Designing a nanobody against SpoIIAA

The target is SpoIIAA, an anti-anti-sigma regulatory factor from Brachyspira.

Target sequence: MVRTIIEDKTAIINIEKNIISENVDILEEKLNYVKNAGVLNLIFDFHNIEYMCSSALGLIASALRLSGENGGVVYFCSLSKQLKSLFEATKFLTIVNTADNIDEALKNIK

Starting nanobody, numbered sequentially along the chain: QVQLQESGGGLVQPGGSLRLSCAASGFSLSSLLMYWVRQAPEKGLEWVSTIKGSGSKTYYKDSVKGRFTVSRDNAKNTLYLQMNSLKPEDAAQYYCATLAEDGGQVIVYRGQGTQVTVSS

All structures and binding changes described here are computed predictions, not laboratory measurements.

1. What does A97T/V108Q, in CDR3, do to the starting nanobody? Predicted binding is greatly reduced, so the start remains the working design. Binder V108 makes a backbone hydrogen bond with target T90 and packs against K91, F92, T94 and I95, while binder A97 only grazes the last two. The variant has no reliable placement, perhaps because polar glutamine suits this largely nonpolar patch poorly, though A97T may contribute.

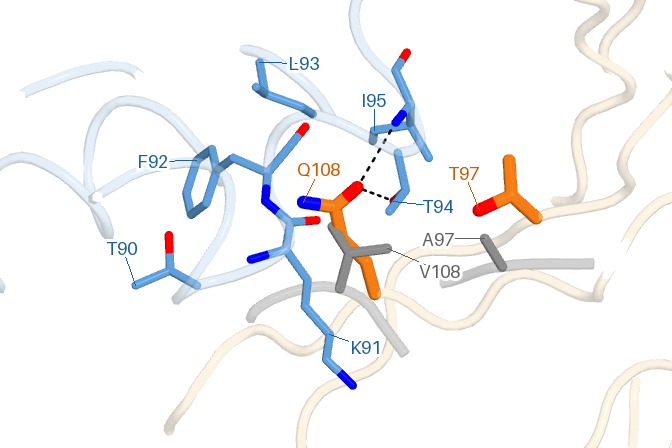
V108Q and A97T beside target T90 to I95, with old side chains gray, new ones orange and target residues blue. Here and below, any dashes link polar atoms that lie close in one sampled model; a bond that most other predictions lack is treated as absent in the text.

2. How does Y59Q/Q105Y, spanning CDR2 and CDR3, fare? It is expected to hurt binding and is dropped. Binder Y59 hydrogen bonds to the backbone of target E69 and lies against E69, N70 and G71; binder Q105 only brushes target L57 and T90. Losing the ring at 59 may matter, but the new contacts are uncertain.

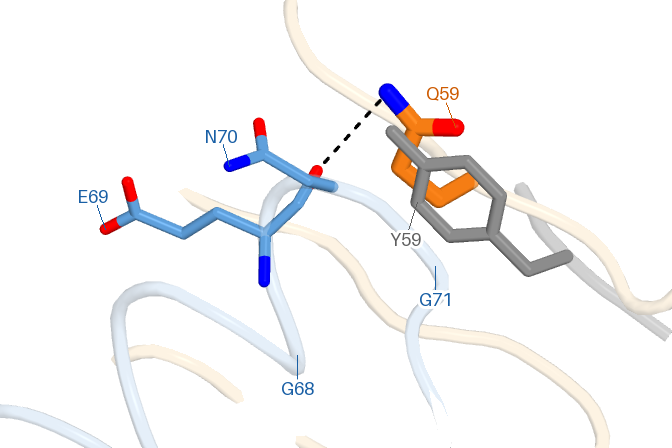
Y59Q beside target G68, E69, N70 and G71.

3. What follows from Y35V/L99T/V108W, in CDR1 and CDR3? The predicted effect is strongly negative. Binder Y35, L99 and V108 all meet target I95, and L99 also reaches target A61, R65 and F92. Shrinking two side chains and enlarging the third plausibly spoils this fit, and the model cannot place the variant confidently.

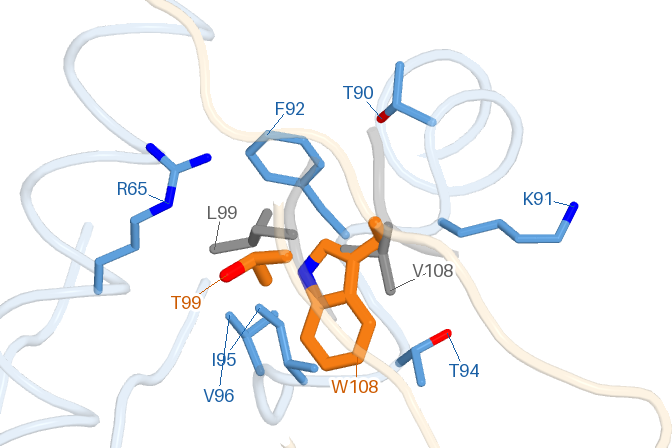
V108W and L99T, laid onto the earlier pose, near target R65, T90, F92 and I95.

4. Does Y59D/I107F, in CDR2 and CDR3, change anything? It is predicted to impair binding severely. Aspartate would replace the tyrosine's packing with a negative charge near acidic target E69, and phenylalanine adds bulk where binder I107 rests on target T90. Either could be responsible, as no dependable complex emerges.

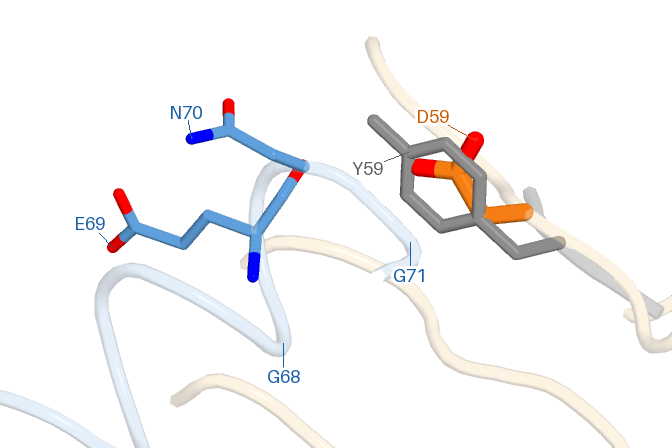
Y59D with target G68 to G71.

5. What about small hydroxyl side chains at the same positions, Y59T/I107S? Predicted binding is again sharply reduced, and the binding mode is unresolved. Threonine is probably too short to cover target E69 to G71 as tyrosine does, while serine offers target T90 less surface than isoleucine.

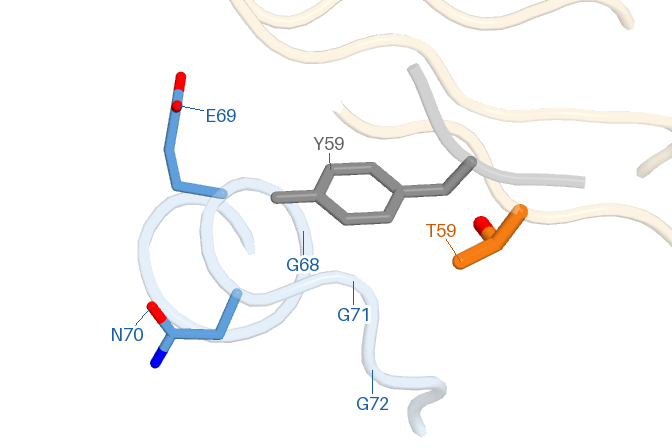
Y59T with target G68 to G72.

6. How does Q105L, alone in CDR3, compare? It is expected to hurt binding badly, leaving the start as the working design. The glutamine hardly touches target L57 and T90, yet with leucine the nanobody has no trustworthy placement. The contacts do not explain so large an effect.

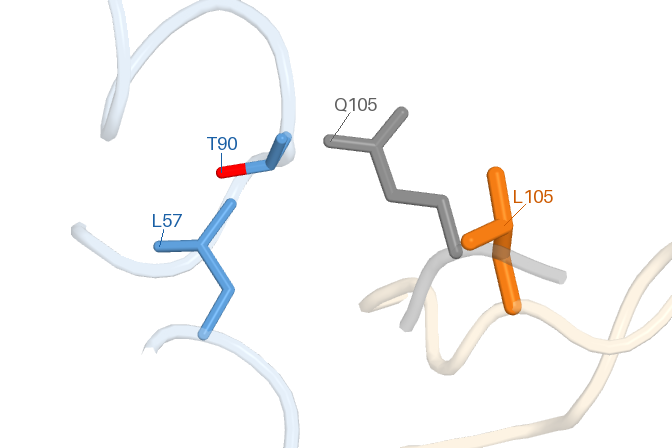
Q105L near target L57 and T90.

7. What is the effect of L29F/K52R, in CDR1 and CDR2? Predicted binding is improved, and this becomes the working design. Binder K52 simply packs against target E69, whereas R52 forms a salt bridge with it and hydrogen bonds to its backbone and to target N70. Binder V37 also gains contact with target T94, and binder L99 with target L64. Arginine's multiple hydrogen-bond donors are the likely reason, since position 29 has no lasting contact before or after, but neither mutation is tested alone.

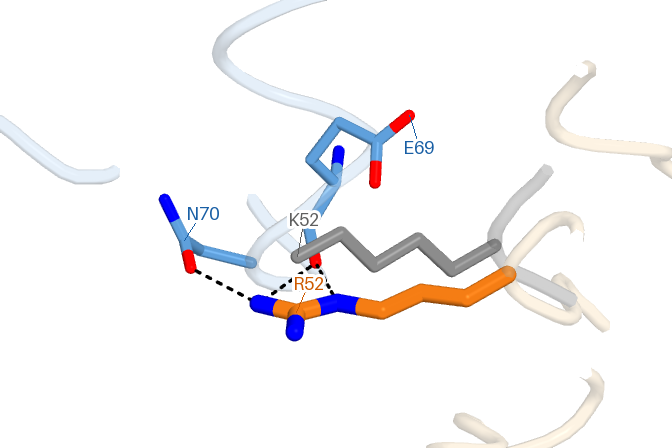
K52R beside target E69 and N70.

8. Is S30G/L32S/L33S, all in CDR1, expected to help or hurt? The predicted effect is strongly negative. Binder L33 lies against target G68 and E69, binder L32 skims target R65, and binder S30 has no steady partner. The variant's placement is uncertain; lost leucine packing or a loop loosened by glycine could be the cause.

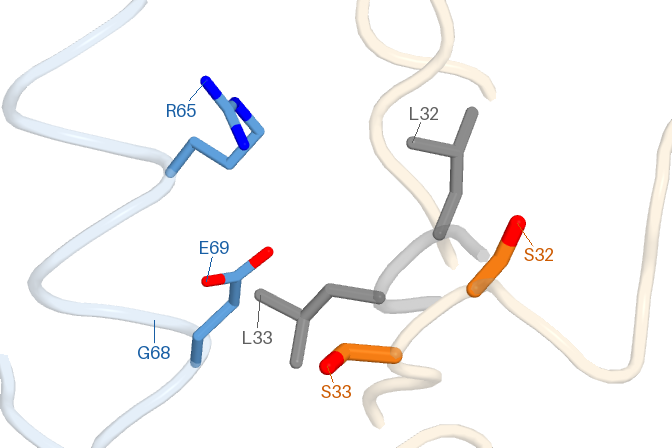
L33S and L32S near target R65, G68 and E69.

9. What happens with T50L in CDR2? Predicted binding is reduced, so threonine stays. Both residues only graze target G68, but binder Y59 loses its hydrogen bond to the backbone of target E69. The larger leucine may disturb this nearby contact without adding one of its own.

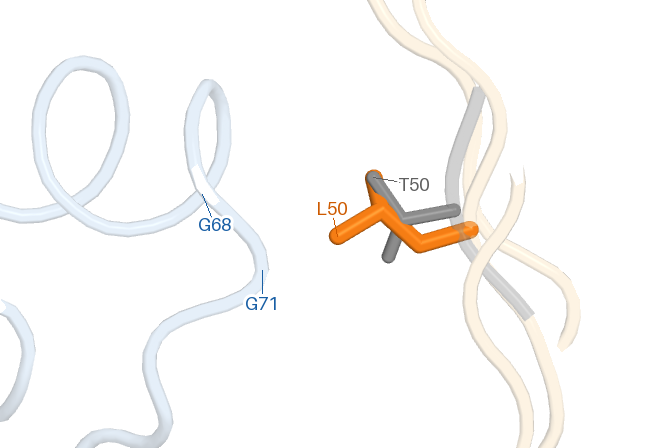
T50L near target G68 and G71.

10. How does V106A in CDR3 fare? It is predicted to improve binding and joins the working design. Valine contacts target A61, whereas alanine contacts target F92. Binder L99 also regains packing against target A61 and F92, and binder I107 against target T90, suggesting that a smaller side chain lets the loop settle more closely.

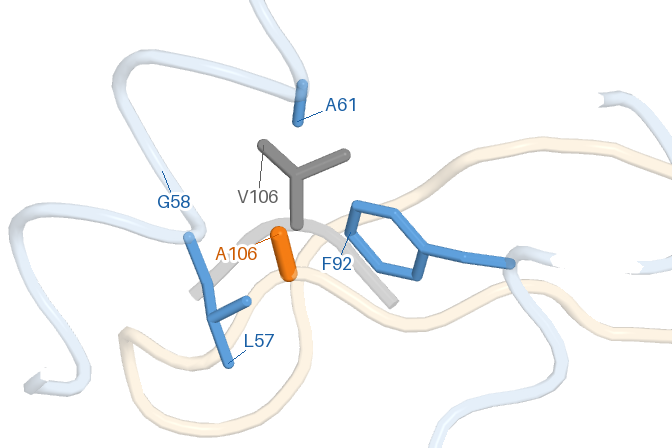
V106A, with the old binder laid onto the new pose, near target L57, G58, A61 and F92.

11. What does L33Y/T50H/A106Y, which adds a ring to each CDR, do? Predicted binding is greatly reduced. Before the change, binder L33 covers target R65, G68 and E69, binder T50 brushes target G68, and binder A106 meets target F92. Afterward there is no reliable complex, possibly because the rings crowd these sites.

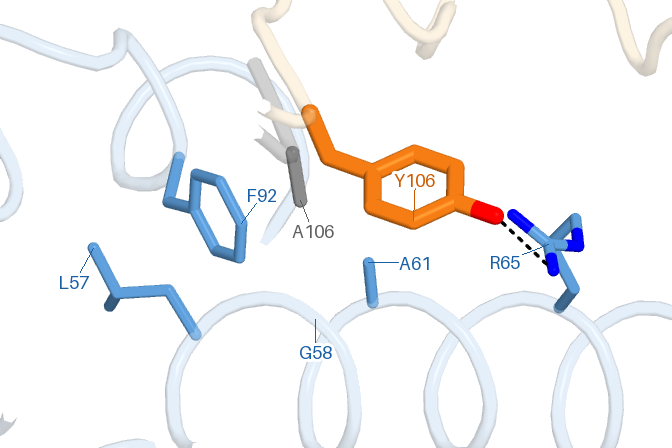
A106Y near target L57, G58, A61, R65 and F92.

12. And L33R/T50V/G104L, also spread across the CDRs? This too is predicted to impair binding severely. Binder R33 trades leucine's packing for a salt bridge with target E69, binder V50 packs against target G68 and E69, and position 104 still only skims target S54. However, the nanobody shifts: its Y35 and L45 lose target I95 and T94, respectively, and its R52 loses the bond to the target E69 backbone. These losses seem to outweigh the gains.

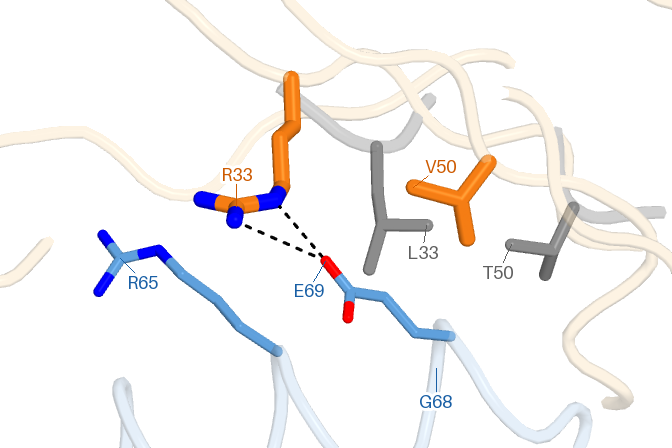
R33 and V50 from L33R/T50V beside target R65, G68 and E69.

13. Does T58A in CDR2 matter? Predicted binding is essentially unchanged, and the working design keeps threonine. Neither side chain has a persistent contact with the target, which fits the neutral result.

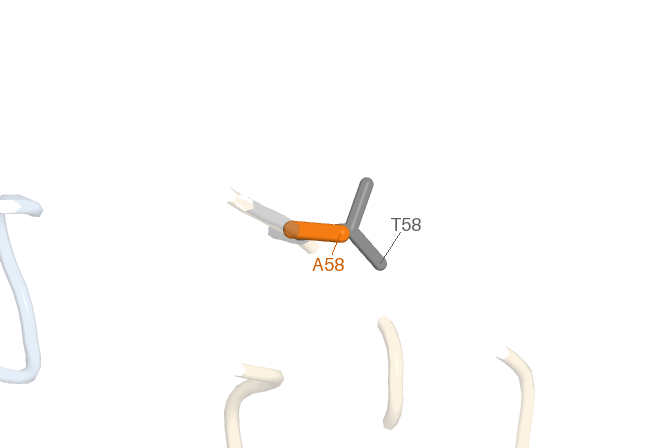
T58A, with no target residue close enough to draw.

14. What comes of Y35I in CDR1? The predicted effect is negative. Tyrosine packs against target I95, which the shorter isoleucine scarcely reaches. Binder L45 moves from target T94 to I95, V96 and N97, binder L33 loses target G68, and binder R52 loses its bond to the target E69 backbone. The ring may therefore help hold the wider interface in register.

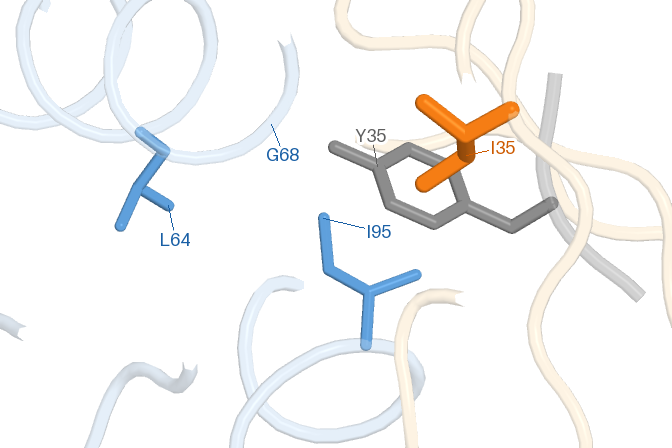
Y35I near target L64, G68 and I95.

15. How does Y59S/L99D/A106M, in CDR2 and CDR3, compare? It is expected to hurt binding greatly. Binder L99 sits among target A61, L64, R65, F92 and I95, a mostly nonpolar site where burying aspartate is probably costly despite the arginine. The variant also loses the Y59 ring and enlarges position 106, and without a dependable structure no single cause stands out.

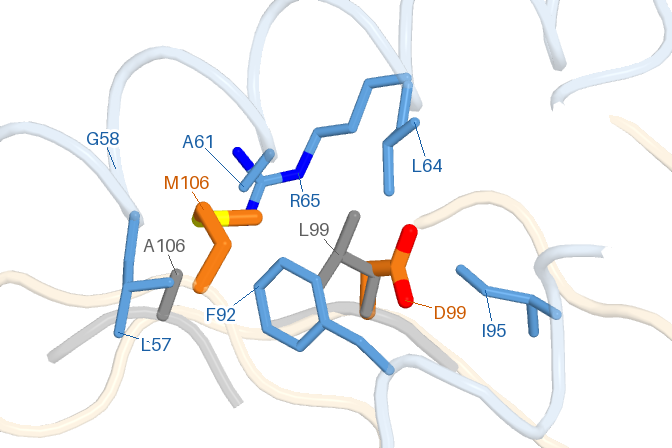
L99D and A106M, laid onto the earlier pose, near target A61, L64, R65, F92 and I95.

16. What does Y59N/V108L do in those same loops? Predicted binding is sharply reduced. Binder N59 hydrogen bonds to the backbone of target G71 and G72 but gives up tyrosine's contacts with target E69 and N70. Binder L108 keeps the backbone bond to target T90 but loses target F92. Binder R52 also lets go of target N70, and binder R110 of target T94, so the disturbance appears to spread beyond the mutated sites.

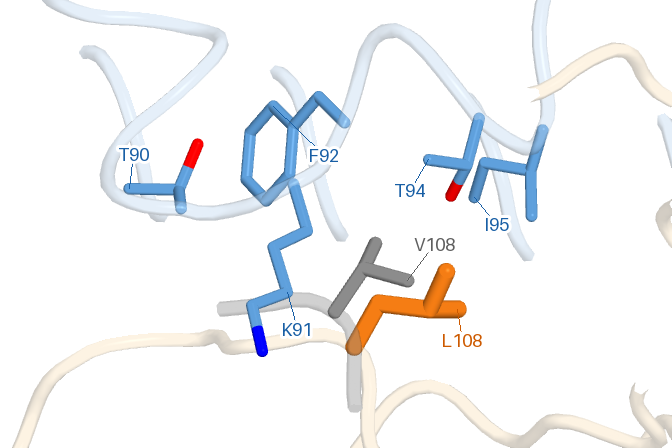
V108L beside target T90, K91, F92, T94 and I95.

17. What is the effect of T58A/L99I/I107G, in CDR2 and CDR3? Predicted binding is improved, and all three enter the working design. Binder I99 keeps target A61, L64, R65 and I95, loses F92 and adds a backbone hydrogen bond to R65. Binder G107 only brushes target T90 and F92, where isoleucine packed against T90. Packing of binder A106 with target F92, and of binder R110 with target T94, also disappears. Since T58A alone is neutral, the new bond or glycine's flexibility may explain the gain, but the two cannot be separated.

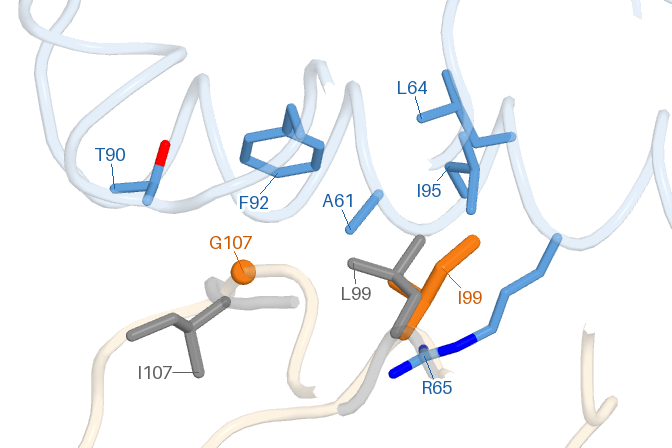
L99I and I107G near target A61, L64, R65, T90, F92 and I95.

The best design overall carries L29F/K52R/T58A/L99I/V106A/I107G. Its predicted binding is greatly improved over the start, and its interface is modelled with confidence.

Final sequence: QVQLQESGGGLVQPGGSLRLSCAASGFSFSSLLMYWVRQAPEKGLEWVSTIRGSGSKAYYKDSVKGRFTVSRDNAKNTLYLQMNSLKPEDAAQYYCATIAEDGGQAGVYRGQGTQVTVSS

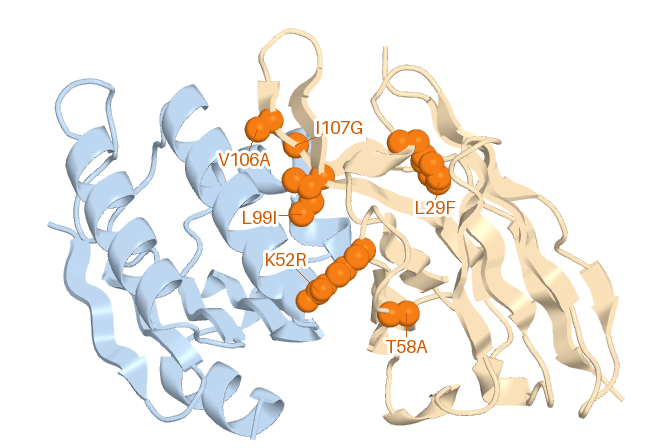
The final complex, with the target pale blue, the binder pale orange and side chains that differ from the start as orange spheres.

The predictions favor a binder that engages two neighbouring areas of SpoIIAA. On the helical surface around target A61, L64, F92, T94 and I95, they favor a branched nonpolar residue at binder 99, tyrosine at 35 and valine at 108, whose backbone bonds to target T90. Framework V37, L45 and R110 add contacts with target T94. Around target G68 to G71, they favor binder L33 for packing, R52 for a salt bridge and hydrogen bonds, and Y59 for its ring and its bond to the target backbone.

In binder CDR3, small alanine is preferred at 106, and glycine is accommodated at 107 alongside I99. The predictions argue against leucine at binder 50 or 105 and isoleucine at 35. Less directly, because those mutations come in combinations, they also disfavor replacing binder L33, Y59 or V108, adding bulk at 106, or putting a polar side chain at 99.